Changing a minibinder against a YceI-like protein

The target is a lipid/polyisoprenoid-binding YceI-like domain-containing protein from Gemmatimonadota.

Target sequence: MRTTYRFALLVPMLAACGTGPLDPGRFALDGAWLGRAYPLELSLQLEQDADNRVTGTGQLRRLEERLETAVSPSDPQALDTISIDTVVTGTVGFGVRGKWDHPSFQLRLTSEGFAGATYDATFIRADSIRGTLQGSGFTSPEIVIVRQSGGG

Starting binder sequence: NNLNESEGGLPGGLIFFFAMELIKKAKEGKATKEDREILKKYLRELKNRPMYEEFKEKFKENYPDVYEEIMKEFEEEEQ

Every structure and binding effect described here is a computational prediction, not a measurement.

Ser6→Thr on the binder leaves predicted binding level with the starting design, which stays on as the incumbent, the best design so far. Neither side chain makes steady contact with the target from this spot in helix 1. Elsewhere, a salt bridge from binder Lys41 to target Glu64 disappears at no apparent cost.

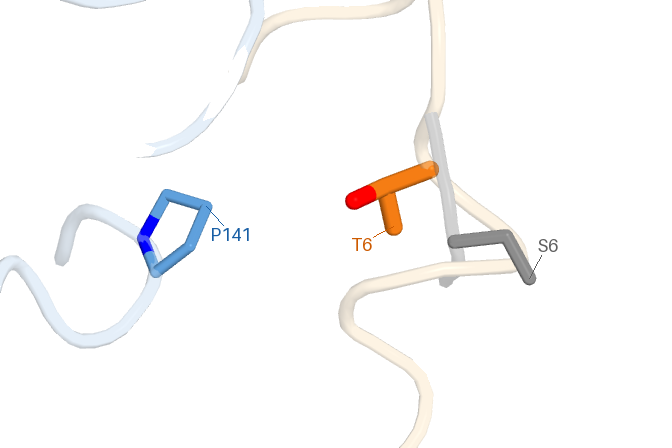
Ser6→Thr near target Pro141, with the old binder laid onto the new pose, the old side chain gray, the new one orange and target residues blue. Only one of the repeated predictions is pictured each time, with dashes for its possible hydrogen bonds; some don't hold up in repeat predictions, and the text doesn't count them.

It seems that Phe18→Leu and Glu45→Ser, placed together in the incumbent, are unfavorable to predicted binding. Phe18, in helix 2, rests against target strand residues Leu40, Leu60, Arg61, Arg62, Gly90, Thr91 and Val92, while Glu45, in helix 3, forms a salt bridge with target Arg62. The mutant cannot be placed reliably. Losing either the broad ring or the charge could be responsible.

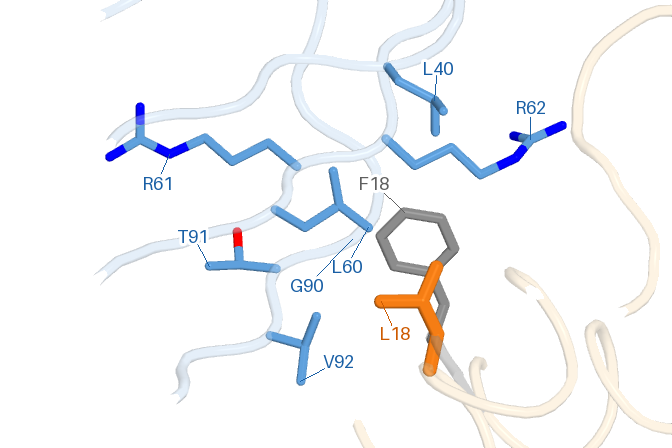
Phe18→Leu with target Leu40, Leu60, Arg61, Arg62, Gly90, Thr91 and Val92.

The mutant carrying Leu14→Phe and Ile15→Phe behaves as a weaker binder in the prediction. In helix 2 of the incumbent, Leu14 meets target Phe138 and Ile15 only grazes target Arg62. Adjacent new rings may crowd the interface, but the mutant's pose is uncertain and neither change can be singled out.

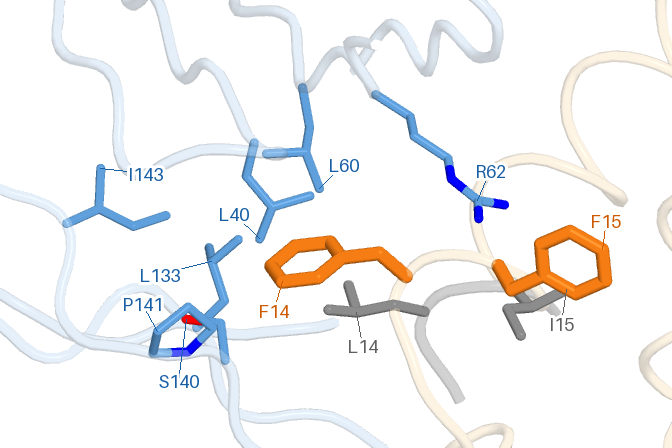
Leu14→Phe and Ile15→Phe, laid onto the earlier pose, near target Leu40, Leu60, Arg62, Leu133, Ser140, Pro141 and Ile143.

With Asn4→Ile, predicted binding is flat against the incumbent. This helix 1 position has no lasting target contact before or after, so the added hydrophobic surface finds no partner. Binder Lys24 gains a hydrogen bond to the backbone of target Glu112, without evident benefit.

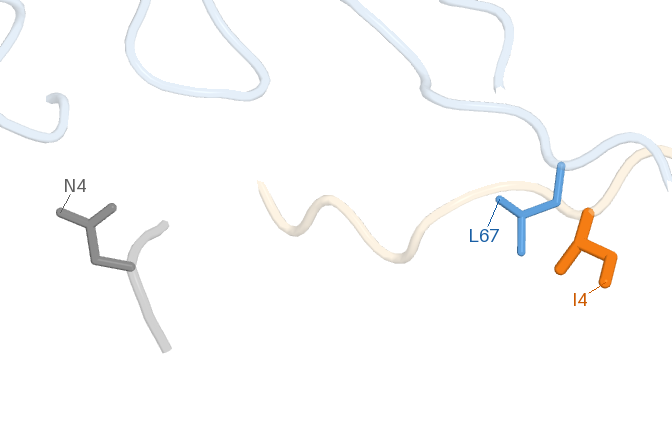
Asn4→Ile near target Leu67, with the old binder laid onto the new pose.

Phe17→Met appears favorable to predicted binding, and this mutant becomes the incumbent. From helix 2, the phenylalanine touches target Leu60, Val92 and Phe114. Methionine keeps Val92 and Phe114 and trades Leu60 for Phe94. It is still hydrophobic, but its flexible, unbranched chain may settle among these side chains more easily than a rigid ring.

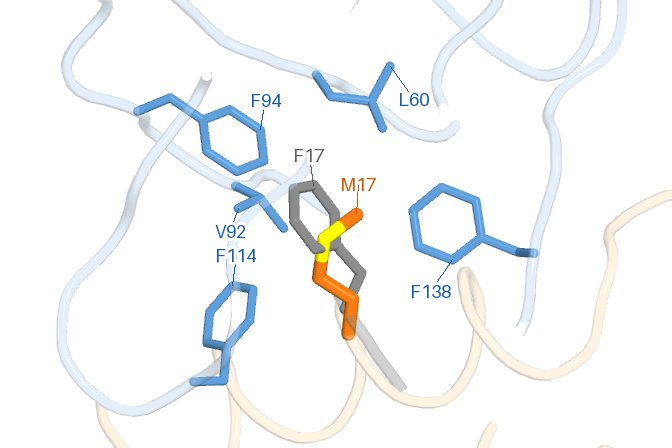
Phe17→Met with target Leu60, Val92, Phe94, Phe114 and Phe138.

Mutant Leu10→Trp is predicted to be a severely compromised binder. Leu10, in the loop before helix 2, nestles against target Pro39, Leu40 and Arg62. With tryptophan there, no dependable pose emerges, which suggests that the site cannot accommodate so large a ring system.

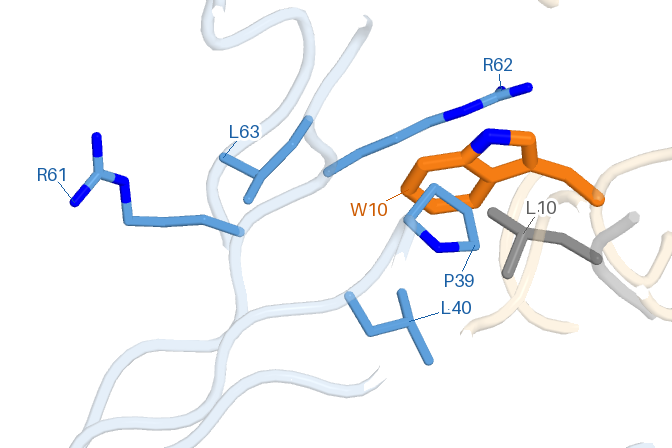
Leu10→Trp, laid onto the earlier pose, with target Pro39, Leu40, Arg61, Arg62 and Leu63.

Glu45→Thr on the binder brings predicted binding below the incumbent's. The short, neutral threonine loses the salt bridge to target Arg62 and finds no other steady contact. Binder Tyr42 gains a hydrogen bond to that arginine, but this seems a poor substitute for a negative charge.

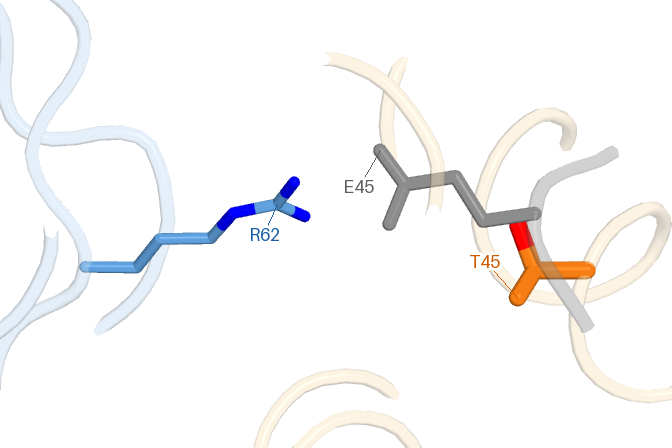
Glu45→Thr beside target Arg62.

It seems that Tyr42→Thr, placed in the incumbent, helps predicted binding, and it is carried forward alongside Met17. The tyrosine in helix 3 leans on target Arg62 and hydrogen-bonds to the backbone of target Thr89, whereas threonine merely brushes Arg62. The contacts do not explain the gain, although removing a bulky ring might let the surfaces settle together better.

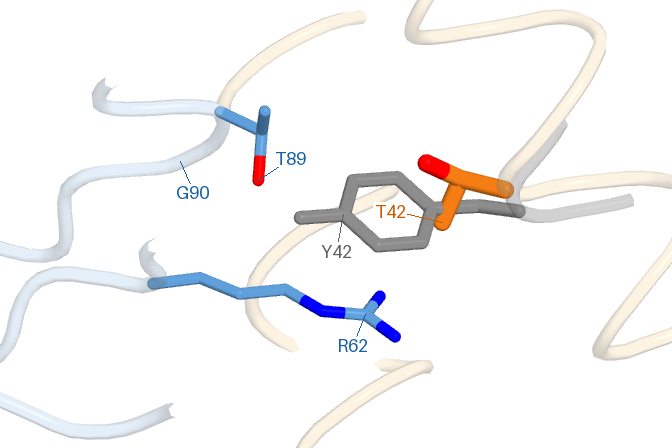
Tyr42→Thr with target Arg62, Thr89 and Gly90.

Mutant Phe18→Gln behaves as a far weaker binder in the prediction. The phenyl ring covers the target strands around Leu40, Leu60 and Val92, and with glutamine the binder has no well-defined placement. A polar amide is probably ill suited to this largely nonpolar patch, where it would give up water with little in return.

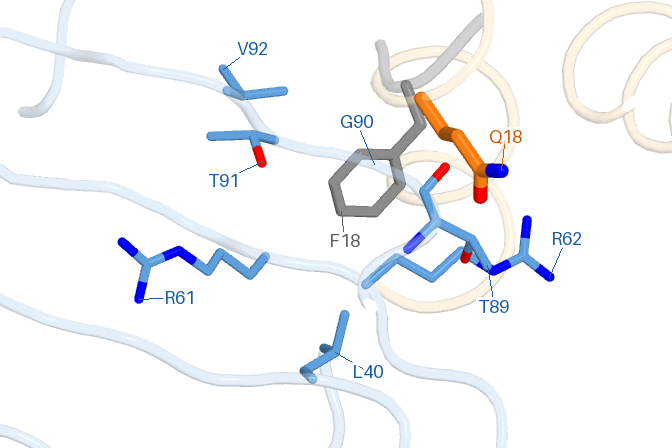
Phe18→Gln, laid onto the earlier pose, with target Leu40, Arg61, Arg62, Thr89, Gly90, Thr91 and Val92.

With Phe18→Tyr, predicted binding falls far below the incumbent's. The ring that lies across the target strands is retained and only a hydroxyl is added, yet the pose becomes unreliable. The likely lesson is that aromatic character is not enough, and that the ring's tip has no room or partner for a polar group.

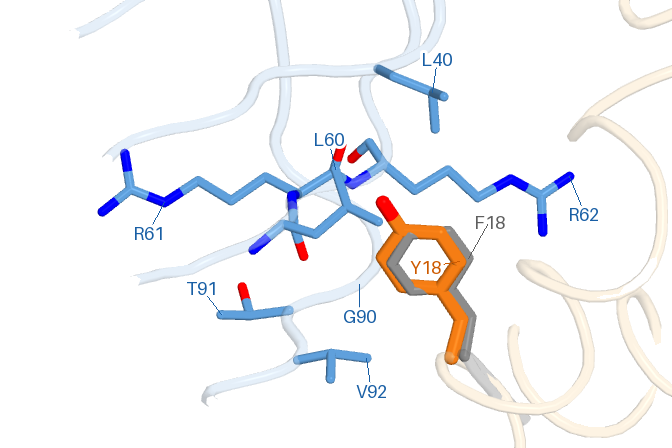
Phe18→Tyr with target Leu40, Leu60, Arg61, Arg62, Gly90, Thr91 and Val92.

Ser6→Thr and Thr42→Asp together appear favorable to predicted binding, and the new incumbent carries Thr6, Met17 and Asp42. Position 6 still makes no steady contact. Asp42 turns a glancing touch on target Arg62 into a salt bridge, while binder Glu45 loses its own bridge to that arginine. Since Ser6→Thr alone made no difference earlier, the aspartate is the likelier cause, though it is not tested by itself.

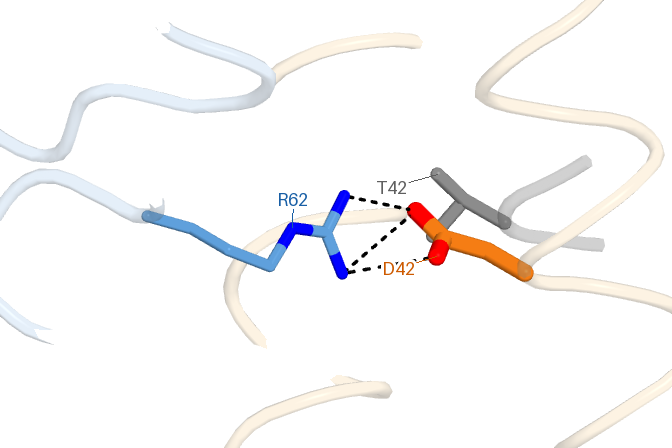
Thr42→Asp beside target Arg62.

Mutant Glu7→Leu is predicted to bind about as well as the incumbent, which is retained. Neither the acid nor the leucine engages the target steadily. As at positions 4 and 6, helix 1 seems to offer little leverage.

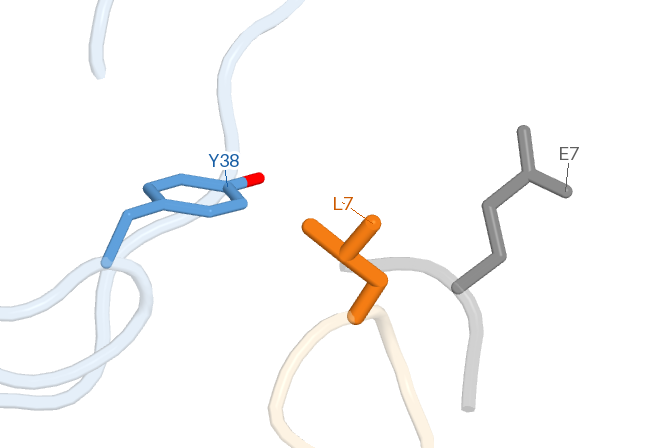
Glu7→Leu near target Tyr38.

Phe16→Ala on the binder leaves predicted binding essentially unchanged, and is not kept. Although it belongs to helix 2, position 16 has no steady target contact as either residue. Neighbors along a helix point in different directions, so a large side chain can sit next to interface residues and contribute little.

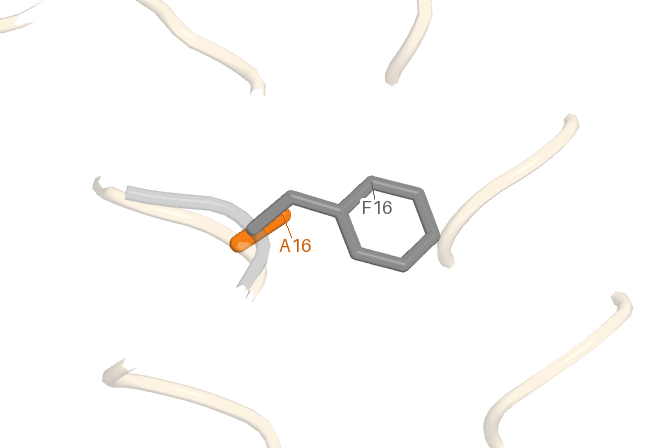
Phe16→Ala, with no target residue close enough to be drawn.

It seems that Asn62→Met in the binder's helix 4 is inconsequential for predicted binding, so the incumbent stands. The asparagine has no stable partner on the target, while methionine reaches target Gly113. A touch on a glycine presumably buries too little surface to matter.

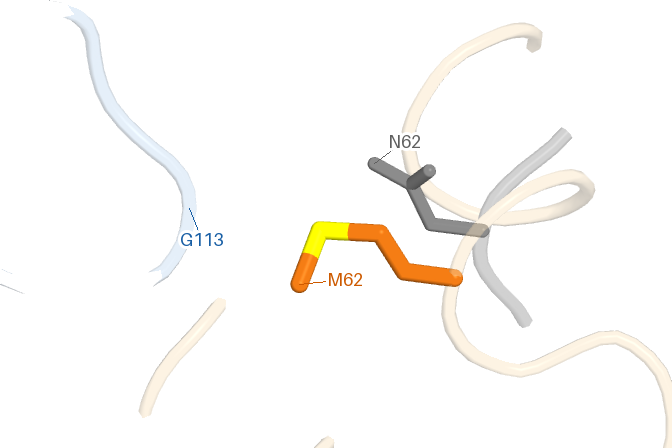
Binder change Asn62→Met beside target Gly113.

The mutant combining Pro11→Asn and Asp42→Ile is predicted to be a much poorer binder. In the incumbent, Pro11 in the binder's loop lies against target Phe138, and Asp42 pairs with target Arg62. The mutant has no trustworthy pose. One change removes a rigid, nonpolar ring and the other a complementary charge, and their effects cannot be separated.

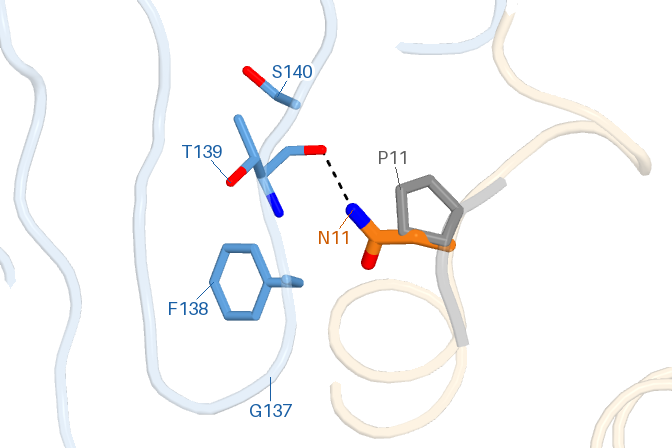
Pro11→Asn with target Gly137, Phe138, Thr139 and Ser140.

With Phe18→Trp, predicted binding drops sharply from the incumbent's. Tryptophan keeps most of the phenylalanine's partners and adds a hydrogen bond to the backbone of target Leu60, but loses target Val92. Meanwhile target Leu40 loses binder Leu10 and gains binder Leu14. The larger ring may be shifting its neighbors out of place, a cost that the new hydrogen bond evidently does not repay.

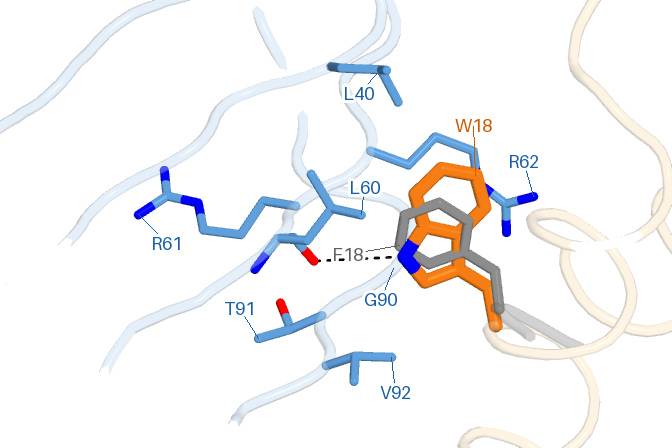
Phe18→Trp with target Leu40, Leu60, Arg61, Arg62, Gly90, Thr91 and Val92.

Leu14→Tyr, placed in the incumbent, appears unfavorable to predicted binding. Leucine contacts Phe138 and Ser140 in a target loop. Tyrosine keeps Phe138, gives up Ser140 and extends to target Leu40 and Leu60. It may be too bulky for the space beside binder Phe18, a reading consistent with the earlier double mutant containing Phe14.

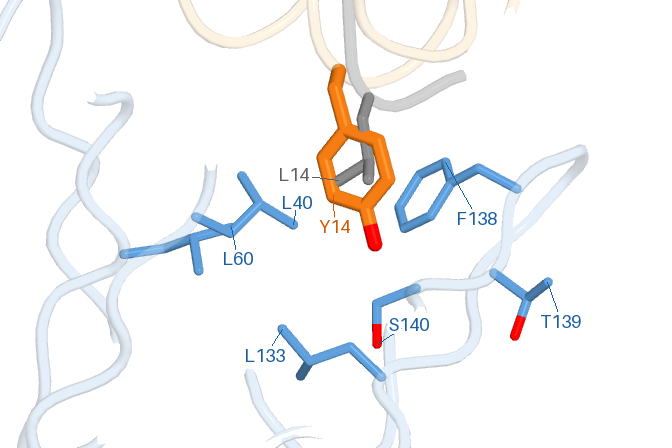
Leu14→Tyr with target Leu40, Leu60, Leu133, Phe138, Thr139 and Ser140.

Mutant Ile38→Leu behaves as a weaker binder in the prediction. Both isomers reach from helix 3 to target Thr89, and binder Met17 even gains contact with target Phe138. These contacts do not account for the loss, though isoleucine's branching near the backbone may give a better fit.

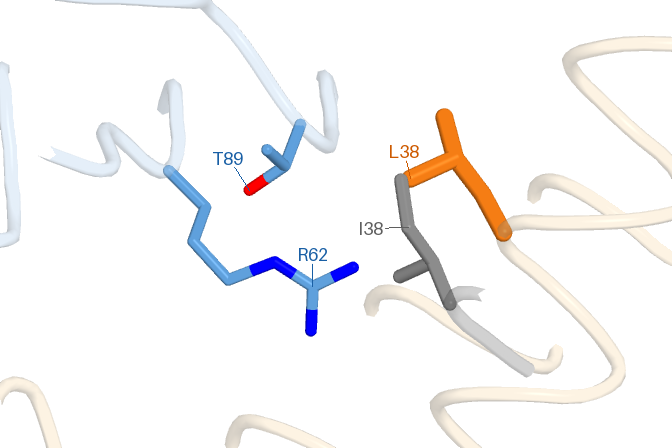
Ile38→Leu with target Arg62 and Thr89.

Leu10→Ala on the binder sends predicted binding far below the incumbent's. Alanine loses the hold on target Pro39, Leu40 and Arg62, and neighboring binder Pro11 comes away from target Phe138. Binder Leu14 picks up target Leu40 without rescuing the mutant. Taken with the tryptophan result, this suggests that the loop needs a medium-sized hydrophobic anchor.

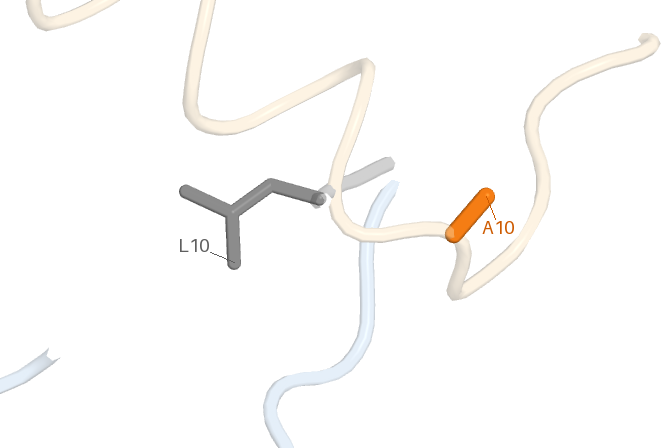
Leu10→Ala, with the old binder laid onto the new pose and no target residue close enough to be drawn.

The best design overall carries Ser6→Thr, Phe17→Met and Tyr42→Asp, the last reached by way of threonine. It is predicted to bind far better than the starting design, and its interface is modelled with confidence.

Final binder sequence: NNLNETEGGLPGGLIFMFAMELIKKAKEGKATKEDREILKKDLRELKNRPMYEEFKEKFKENYPDVYEEIMKEFEEEEQ

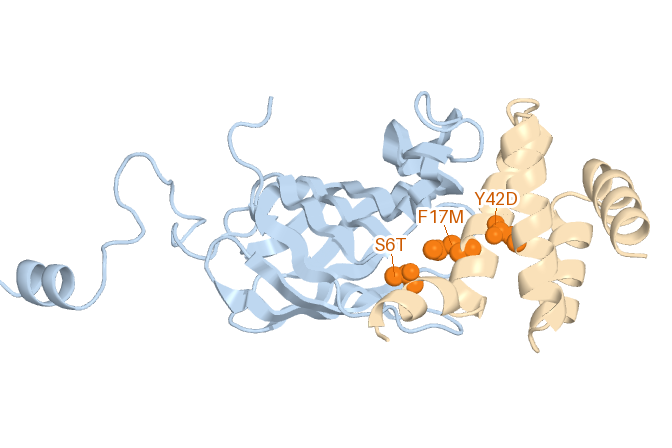
The final complex, with the target pale blue, the binder pale orange and side chains that differ from the start as orange spheres.

For this target, the predictions favor a closely fitted hydrophobic face built from the binder's helix 2 and the loop before it. At its center they favor phenylalanine at position 18, lying across the target strands around Leu40, Leu60 and Val92. They prefer leucine at 10, against target Pro39, Leu40 and Arg62, and leucine at 14, against target Phe138 and Ser140. At 17, flexible methionine is preferred to phenylalanine beside target Val92 and Phe114. Binder Pro11 also meets target Phe138 and binder Glu21 meets target Val92, though neither is tested alone.

In helix 3, the predictions favor an acidic partner for target Arg62, supplied by Asp42 in the best design, and isoleucine at 38 against target Thr89. Binder Glu34 adds a salt bridge to target Arg66, whose value is untested.

The predictions argue against polar or larger side chains at 18, a much smaller or larger one at 10, tyrosine at 14 or 42, and leaving target Arg62 without a negative charge nearby. The changes tried at binder positions 4, 6, 7, 16 and 62 make little predicted difference by themselves. Throughout, the fit of the central side chains appears to matter more than added contacts.